# Side-chain swaps in an antibody Fv against aspartate dehydrogenase

An aspartate, set directly before a hydrophobic run of isoleucine, methionine and leucine, marks this site on aspartate dehydrogenase from Sporofaciens musculi. The binder is an antibody Fv. All structures and binding outcomes here are computed, not measured.

Target sequence: MFHLFRKTKINPVTEKYDPNIQKPVLRCSICTGEQVAGFKDLHTGKFTDIMLIRNEKDLEAFKEQYGVTELTKEF

Starting design: VH: QVQLVQSGAEVKKPGSSVKVSCKASGYTISSSMMHWVRQAPGQGLEWIGYIYPSYDVTEYNQNFKDKATITADESTNTAYMELSSLRSEDTAFYFCARRDSGNAYWGQGTTVTVSS VL: DIQLTQSPSSLSASVGDRVTMSCKSSQSLKNWLIDEDLLAWYQQKPGKAPKLLIYWADKLQSGVPSRFSGSGSGTDFTLTISSLQPEDIATYYCHQYSNLSTFGGGTKLEIK

Computed backbone of the complex, before any changes:
């Protein structure tokens, strides 16, 4: 299920992240309920948002697409 | 600092349409949800819907699916809400609103008056 | 389709009083991913945009006086003003953002 990806984003078919330079992060808005999955650069701290997460199914789709097992929650 | 500035008051006839703008500054509108909320005279707050431009997602209150269309123009950092087939009960104050992890930001509101 | 019911619809109290008002949700507002209730409280004065007071049911927004507090979980929530001040005359709305967005009908607070 590839809906909810950013419209100018990485092709959702079989993309992999580089764990040596980035970590998977779930950014959680305190005030809106927005939850966005993406990757944080380990050196710069820059977050690149990839997918809007509305429910558990969306999170599992992100994990499967990018080979992610766990995400760090950040607020 | 985040600011939301809405277009000016509108007086419309029944059956026409209106498009209210909400120009953002201090952040990029594509990066979060932009909500629209209305308040009829003497009434409570009523959520209309949101747009999340980066994900091309819109969601609507069921009561507004056939009434409101929410869009965004990322090049001008502006969100829009269009109301169609206006009726007198659409007379209200209309707000755009954004919330982030630290704050809630509201536009100043736009009065839409529907009268013959 | 989450409905929020606020009570009372209006309330009259004296300066210095402890004031409470209720918001009840038709469904649990507990987030599936984080252990927080996605319920906010807003204050609105006539002619003004709403002002956020409380988020996550019980967390005080920065810059909001400490006399305001939120409590409750799941489906039952309360806003409390510990010592009412004249500037607290307003209408108070609860707001759920657990599934789409819903506002309660409001509680109008007046000073006797």
């Amino acid at each position: 299920m590839f809906h909810l990806f950013r419209k100018t984003k990485i092709n959702p078919v079989t993309e992999k992240y580089d764990p040596n330079i980035q970590k998977p992060v779930l950014r959680c808005s305190i005030c809106t309920g927005e939850q966005v999955a993406g990757f944080k650069d380990l050196h710069t701290g820059k977050f690149t948002d990839i997918m809007l997460i509305r429910n558990e199914k969306d999170l599992e789709a992100f994990k499967e697409q990018y080979g992610v097992t766990e995400l760090t929650k950040e607020f | 600092q985040v600011q939301l500035v809405q277009s000016g008051a509108e007086v419309k006839k029944p059956g026409s349409s209106v498009k209210v703008s909400c120009k953002a500054s201090g952040y990029t509108i594509s990066s979060s949800m932009m909500h629209w909320v209305r308040q009829a005279p003497g009434q409570g707050l009523e959520w209309i819907g949101y747009i999340y431009p980066s994900y091309d997602v819109t969601e609507y209150n069921q009561n507004f699916k056939d009434k409101a269309t929410i869009t965004a123009d990322e090049s001008t950092n502006t969100a829009y809400m269009e109301l169609s087939s206006l009726r007198s009960e659409d007379t209200a104050f209309y707000f755009c609103a954004r919330r982030d992890s630290g704050n809630a930001y509201w536009g100043q509101g736009t009065t839409v008056t529907v009268s013959s | 389709d989450i409905q929020l019911t606020q009570s009372p619809s209006s309330l009259s109290a004296s300066v210095g009083d402890r004031v409470t008002m209720s918001c009840k949700s038709s469904q649990s507002l507990k987030n599936w991913l984080i252990d927080e209730d996605l319920l906010a409280w807003y204050q609105q004065k006539p002619g003004k945009a709403p002002k956020l007071l409380i988020y996550w049911a019980d967390k005080l927004q920065s810059g909001v006086p400490s006399r305001f507090s939120g409590s409750g979980s799941g489906t039952d929530f309360t806003l409390t003003i510990s010592s009412l001040q004249p500037e607290d005359i307003a209408t108070y709305y609860c707001h759920q953002y657990s599934n789409l967005s819903t506002f309660g009908g409001g509680t109008k607070l007046e000073i006797k």

Binder residues are labelled HC (heavy chain) or LC (light chain), and unlabelled residues belong to the target. Numbering is sequential along each chain. Each trial modifies the running best, initially the starting design, and is compared with it.

## The CDR-H2 loop

Trial 1 combines HC S54D and HC D56W, and predicted binding is reduced. Neither this variant nor the start can be placed reliably on the target, so contacts offer no explanation.

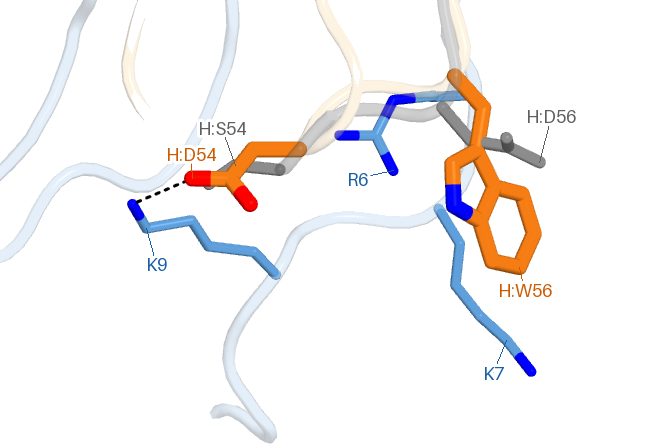
HC S54D and HC D56W near target Arg6, Lys7 and Lys9, with old side chains gray, new ones orange and target residues blue. In every panel, a dashed line is a polar contact in that particular model; only those that persist from model to model count as bonds in the text.

In trial 2, HC S54T with HC S101G leaves predicted binding essentially unchanged. With a methyl group added in CDR-H2 and a side chain removed in CDR-H3, the binding mode remains uncertain.

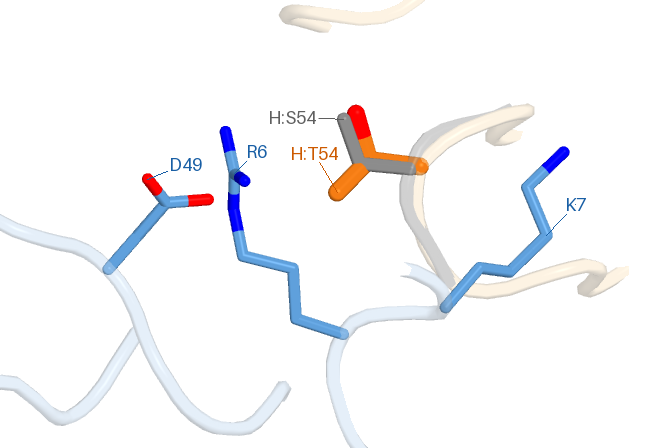
HC S54T near target Arg6, Lys7 and Asp49.

Trial 3 makes HC Y55F, and predicted binding is improved. A well-defined complex emerges, with HC Phe55 nestled among Leu4, Phe5, Arg6, Val36, Asp49, Ile50, Met51 and Leu52. This largely hydrophobic pocket probably favors a ring with no hydroxyl to bury. The swap is carried forward.

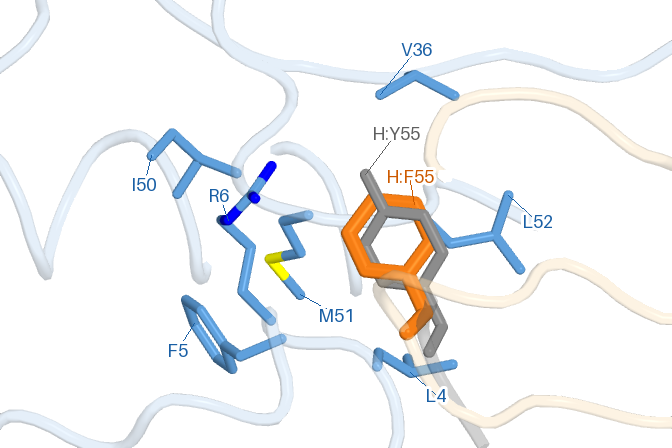
HC Y55F among target Leu4, Phe5, Arg6, Val36, Ile50, Met51 and Leu52.

With HC S54T alone in trial 4, predicted binding is about the same. Threonine keeps the backbone hydrogen bond to Lys7 and gains contact with Arg6, but the bonds from HC Ser54 and HC Ser31 to Asp49 disappear. Gain and loss may cancel, and serine stays.

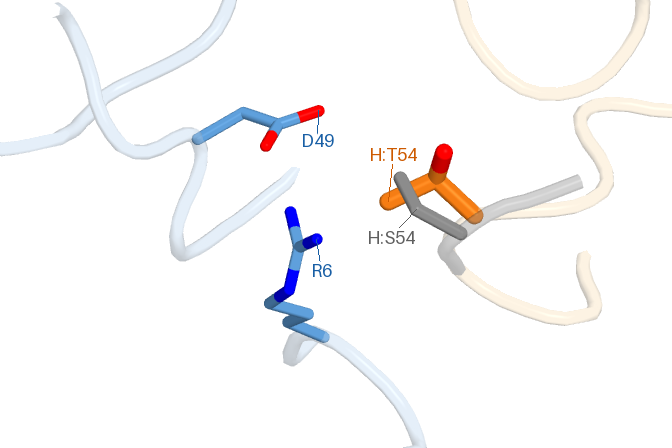
HC S54T beside target Arg6 and Asp49.

Trial 5 pairs HC S54N with LC K59N, giving stronger predicted binding. HC Asn54 retains serine's hydrogen bonds to Lys7 and Asp49 while also resting against Arg6 and Asp49. Elsewhere, LC Trp32 meets Ile53 and HC Ser31 loses its bond to Asp49. LC position 59 makes no lasting contact before or after, so the HC swap seems the likelier contributor, though it is not isolated. Both enter the running best.

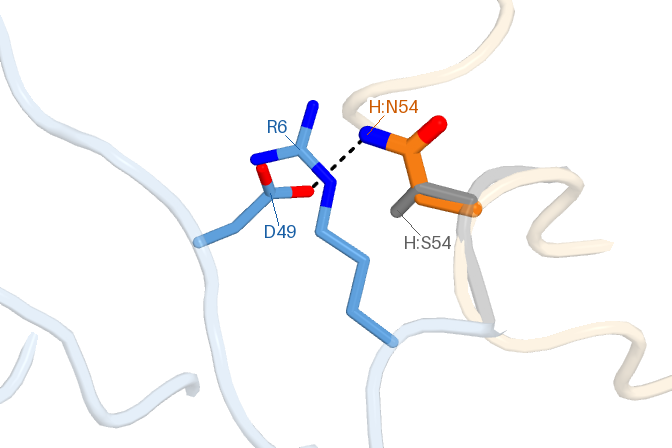
HC S54N beside target Arg6 and Asp49.

## The heavy-chain loops and CDR-L1

After HC N103E in trial 6, predicted binding is effectively unchanged. HC Asn103 only grazes Cys31, and glutamate finds no stable partner, suggesting a peripheral CDR-H3 position. The swap is not kept.

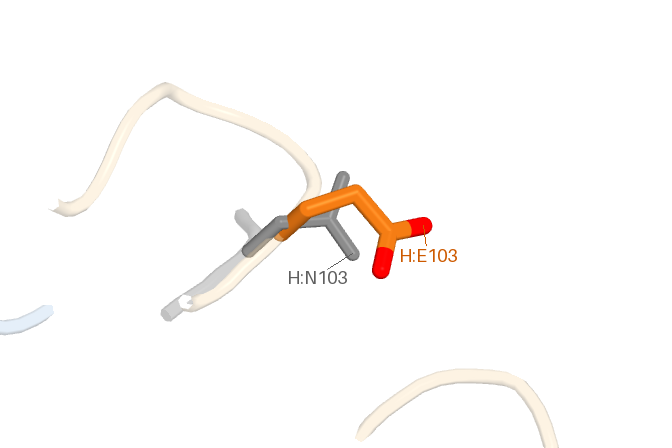
HC N103E, with no target residue close enough to draw.

Trial 7 introduces HC N54L, and predicted binding is weaker. Leucine preserves the packing against Arg6 and Asp49 and the backbone bond to Lys7, but its side chain cannot hydrogen-bond to Asp49. That aspartate also loses its bond to HC Tyr52 and its contact with HC Phe55, while HC Ser31 loses a bond to Arg27. A bulky nonpolar group may unsettle this polar network.

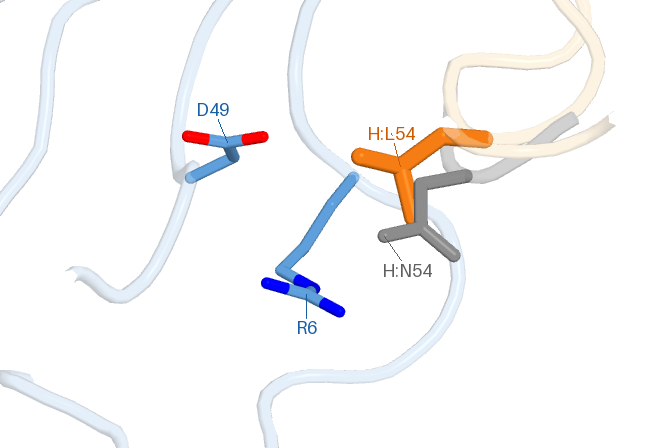
HC N54L beside target Arg6 and Asp49.

In trial 8, HC M33K with LC L33V sharply reduces predicted binding. Beforehand, HC Met33 lies against Glu34 and shares a backbone hydrogen bond with it, while LC Leu33 contacts Leu26, Gln35 and Lys73. Afterward, no reliable complex is predicted. The added charge, the shortened hydrophobic side chain or both could be responsible.

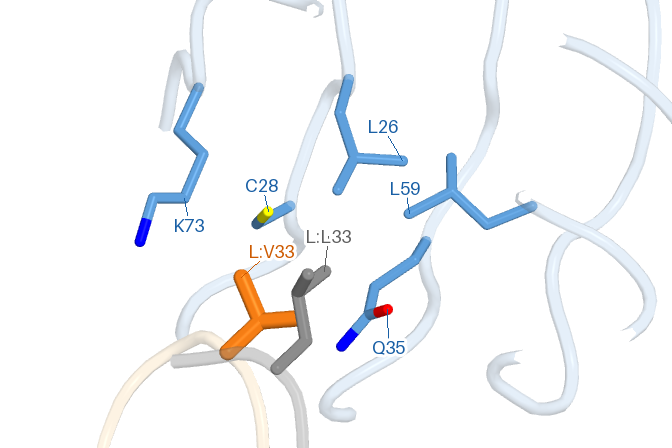
LC L33V among target Leu26, Cys28, Gln35, Leu59 and Lys73.

Trial 9 tests HC G102F, and predicted binding is reduced. Glycine brushes Ile30, whereas phenylalanine reaches Phe75, and HC Tyr52 loses contact with Glu34. The new aromatic contact may not repay the cost of crowding or stiffening CDR-H3.

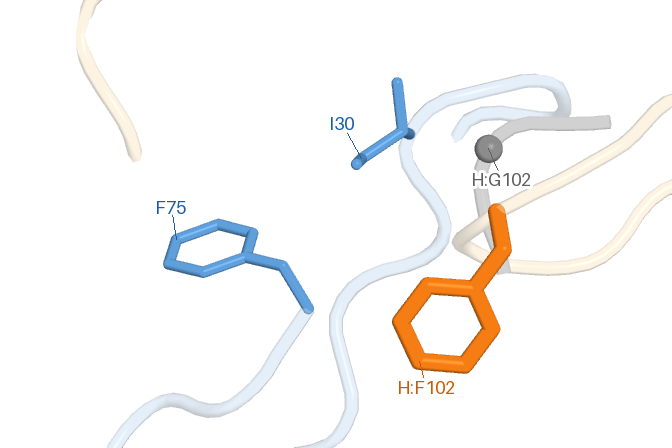
HC G102F near target Ile30 and Phe75.

With LC W32R and LC L33W in trial 10, predicted binding is much weaker. LC Trp32 covers Ile53, Asn55, Glu56 and Leu59, around the start of a helix, and arginine holds none of these contacts. The new LC Trp33 reaches Glu56 but abandons leucine's partners Leu26, Gln35 and Lys73. LC Ile34 also moves from Phe75 to Cys28, suggesting that CDR-L1 no longer seats the same way.

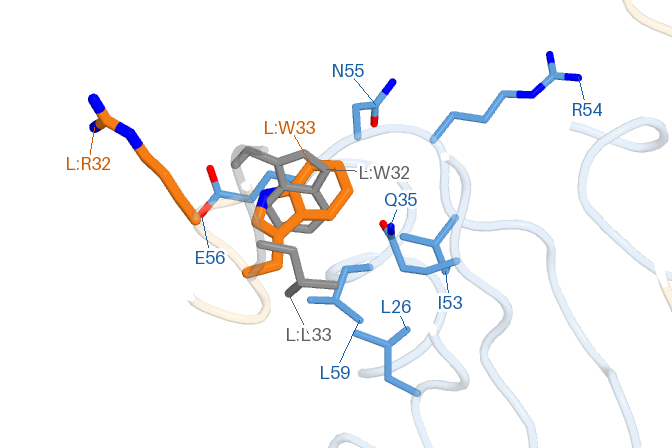
LC W32R and LC L33W near target Leu26, Gln35, Ile53, Asn55, Glu56, Leu59 and Lys73.

## CDR-H2 and the target's N-terminal segment

Trial 11 joins HC P53L to HC N54S, and predicted binding is greatly reduced. Leucine, like proline, only skims Lys7. Serine keeps asparagine's hydrogen bonds but not its packing against Arg6 and Asp49. The HC Tyr52 bond to Asp49 and the HC Glu74 salt bridge to Lys7 also vanish. Proline may brace the loop, although the two effects are not separated.

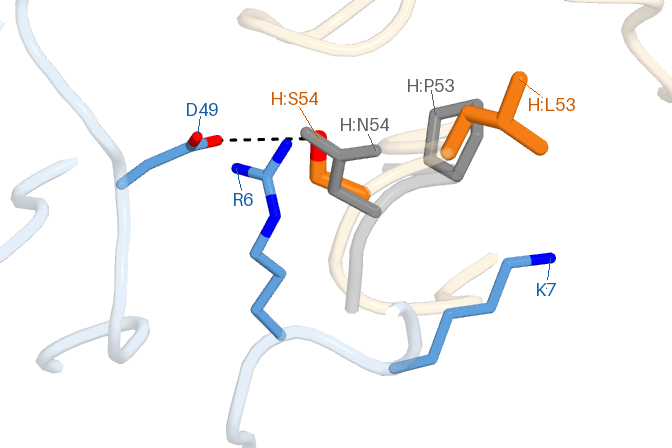
HC P53L and HC N54S near target Arg6, Lys7 and Asp49.

HC V57P, in trial 12, weakens predicted binding. Valine sits against Leu52, which proline hardly reaches, and the HC Glu74 salt bridge to Lys7 is again lost. Proline's restricted backbone may distort this end of the loop.

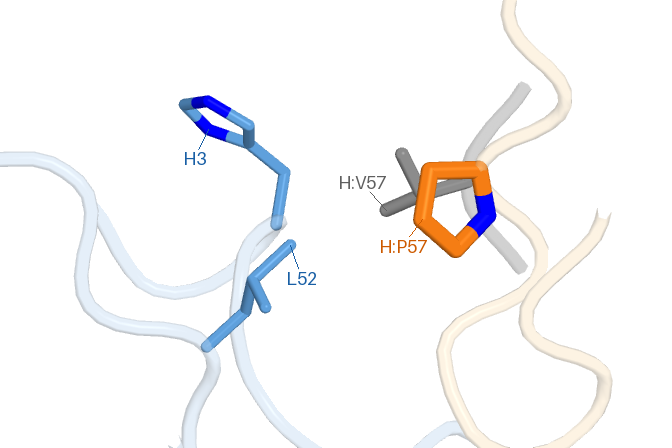
HC V57P near target His3 and Leu52.

Trial 13 makes HC F55H, and predicted binding is far weaker. Where phenylalanine fills the pocket around Val36, Ile50, Met51 and Leu52, histidine leaves the whole complex poorly defined. Its smaller, more polar ring probably suits these hydrophobic neighbors badly.

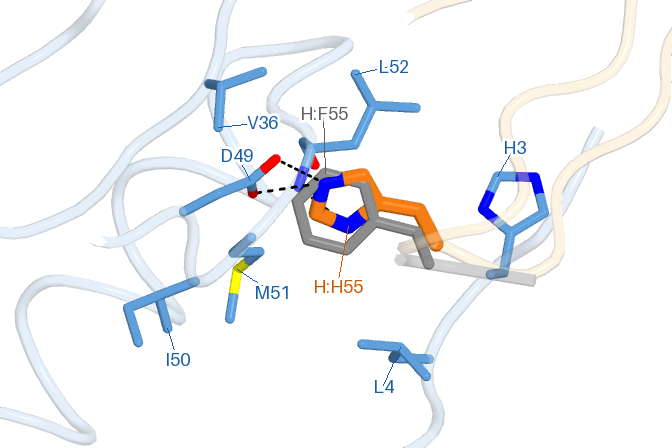
HC F55H among target Leu4, Val36, Asp49, Ile50, Met51 and Leu52.

## The target's Ile30 loop and Asp49 strand

In trial 14, LC Y55H with LC Y97R strongly reduces predicted binding. Histidine keeps the framework contact with Ile30. LC Tyr97 lies along Ile30, Cys31 and Thr32 and hydrogen-bonds to the Ile30 backbone, whereas arginine confines both packing and bonding to Thr32. HC Glu59 gains a salt bridge to Arg54, but the backbone bonds from HC Met33 to Glu34 and HC Asn54 to Lys7 break, suggesting a shift across the interface.

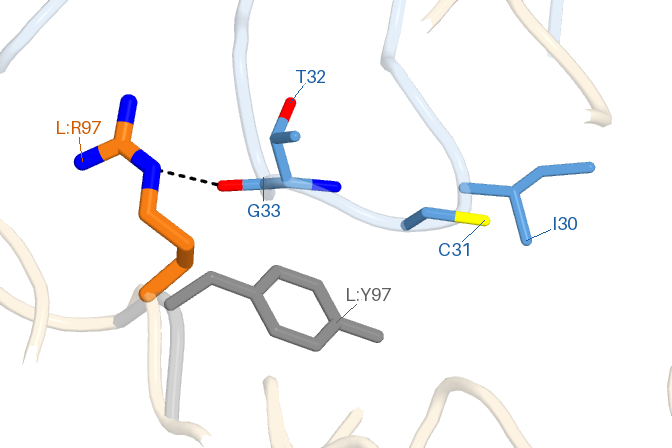
LC Y97R beside target Ile30, Cys31, Thr32 and Gly33.

Trial 15 restores two starting residues through HC N54S and HC F55Y, and predicted binding is much weaker. Serine retains only the backbone bond to Lys7. Tyrosine occupies the pocket and hydrogen-bonds to Asp49 but loses Ile50, while HC positions 52 and 54 both lose their bonds to Asp49. The hydroxyl may compete for that aspartate, which would fit trial 3, though serine could share the responsibility.

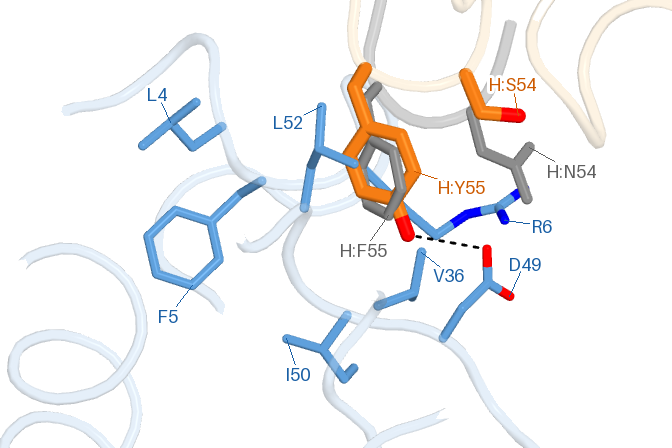
HC N54S and HC F55Y among target Leu4, Phe5, Arg6, Val36, Asp49, Ile50 and Leu52.

With HC N54D and LC Y55R in trial 16, predicted binding is roughly unchanged. HC Asp54 makes no persistent contact, perhaps repelled by Asp49, and LC Arg55 trades packing against Ile30 for a glancing touch on Cys31. Hydrogen bonds to Arg27 are lost too. New contacts may compensate, including HC Met33 against Leu52 and a salt bridge from HC Glu59 to Arg54. Neither swap is kept.

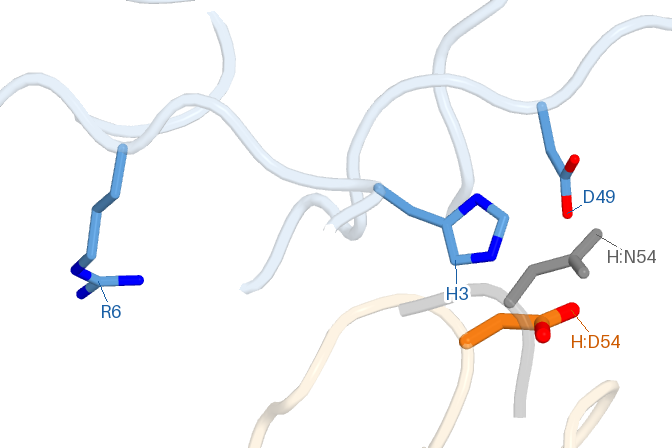
HC N54D near target His3, Arg6 and Asp49.

Trial 17 combines LC D58S and LC Y97I, and predicted binding is improved. Isoleucine gives up tyrosine's contact and hydrogen bond with Ile30 and lies along Cys31, Thr32 and Gly33. HC His35 now meets Thr32, and HC Tyr52 presses against Asp49. A compact side chain may let this loop settle better, despite a lost LC Trp56 bond to Ile30 and HC Arg99 approaching the like-charged Arg27. LC position 58 has no steady partner in either form, but an indirect effect remains possible. Both swaps are carried forward.

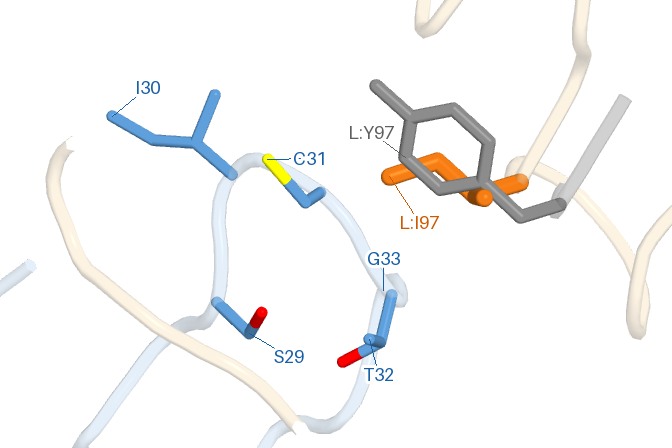
LC Y97I beside target Ser29, Ile30, Cys31, Thr32 and Gly33.

In trial 18, HC S101G with LC I97Y gives weaker predicted binding. Tyrosine and LC Trp56 regain their bonds to the Ile30 backbone, but the new packing against Gly33, Thr32 and Asp49 from trial 17 is lost. HC position 101 touches the target only lightly as either residue. Fit may matter more here than added hydrogen bonds, though glycine's flexibility could also contribute.

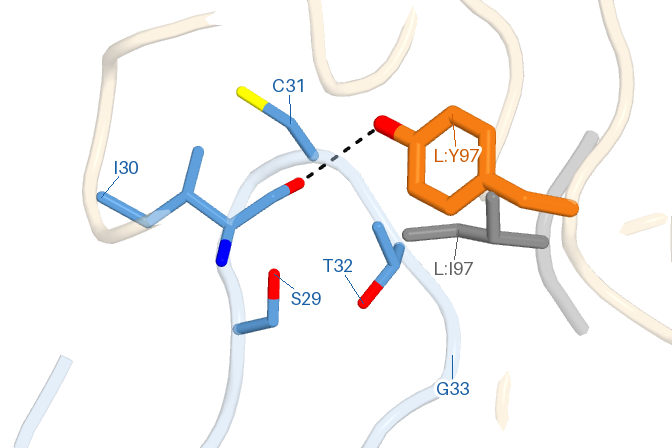
LC I97Y beside target Ser29, Ile30, Cys31, Thr32 and Gly33.

## The whole interface

The overall best design comes from trial 17 and carries HC S54N, HC Y55F, LC D58S, LC K59N and LC Y97I. Its interface is confidently modelled, and its predicted binding is far stronger than that of the start.

Final design: VH: QVQLVQSGAEVKKPGSSVKVSCKASGYTISSSMMHWVRQAPGQGLEWIGYIYPNFDVTEYNQNFKDKATITADESTNTAYMELSSLRSEDTAFYFCARRDSGNAYWGQGTTVTVSS VL: DIQLTQSPSSLSASVGDRVTMSCKSSQSLKNWLIDEDLLAWYQQKPGKAPKLLIYWASNLQSGVPSRFSGSGSGTDFTLTISSLQPEDIATYYCHQISNLSTFGGGTKLEIK

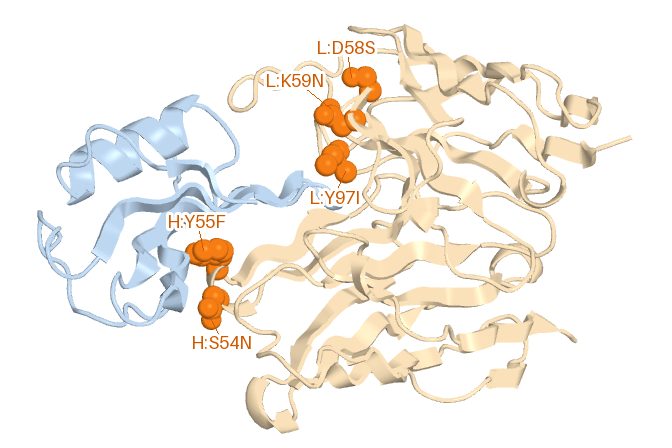
The final complex, with the target pale blue, the binder pale orange and side chains that differ from the start as orange spheres.

The predictions most clearly favor a nonpolar aromatic ring at HC position 55, in the pocket beside Asp49. Around it, they favor hydrogen-bond donors for that aspartate, HC Tyr52 and HC Asn54, together with HC Pro53 and HC Val57. HC position 54 allows some latitude, since threonine and aspartate each appear in a trial with little net change.

Elsewhere, the preferred side chains are hydrophobic: HC Met33 against Glu34 and Leu52, a broad LC Trp32 by the helix, LC Leu33 against Leu26, and a compact LC Ile97 along Cys31 to Gly33. These preferences rest on paired swaps and are less certain.

The predictions argue against polar rings at HC position 55, leucine at HC position 54, proline at HC position 57 and a bulky ring at HC position 102. More tentatively, they disfavor positive charges in place of the packing residues at HC position 33 and LC positions 32 and 97.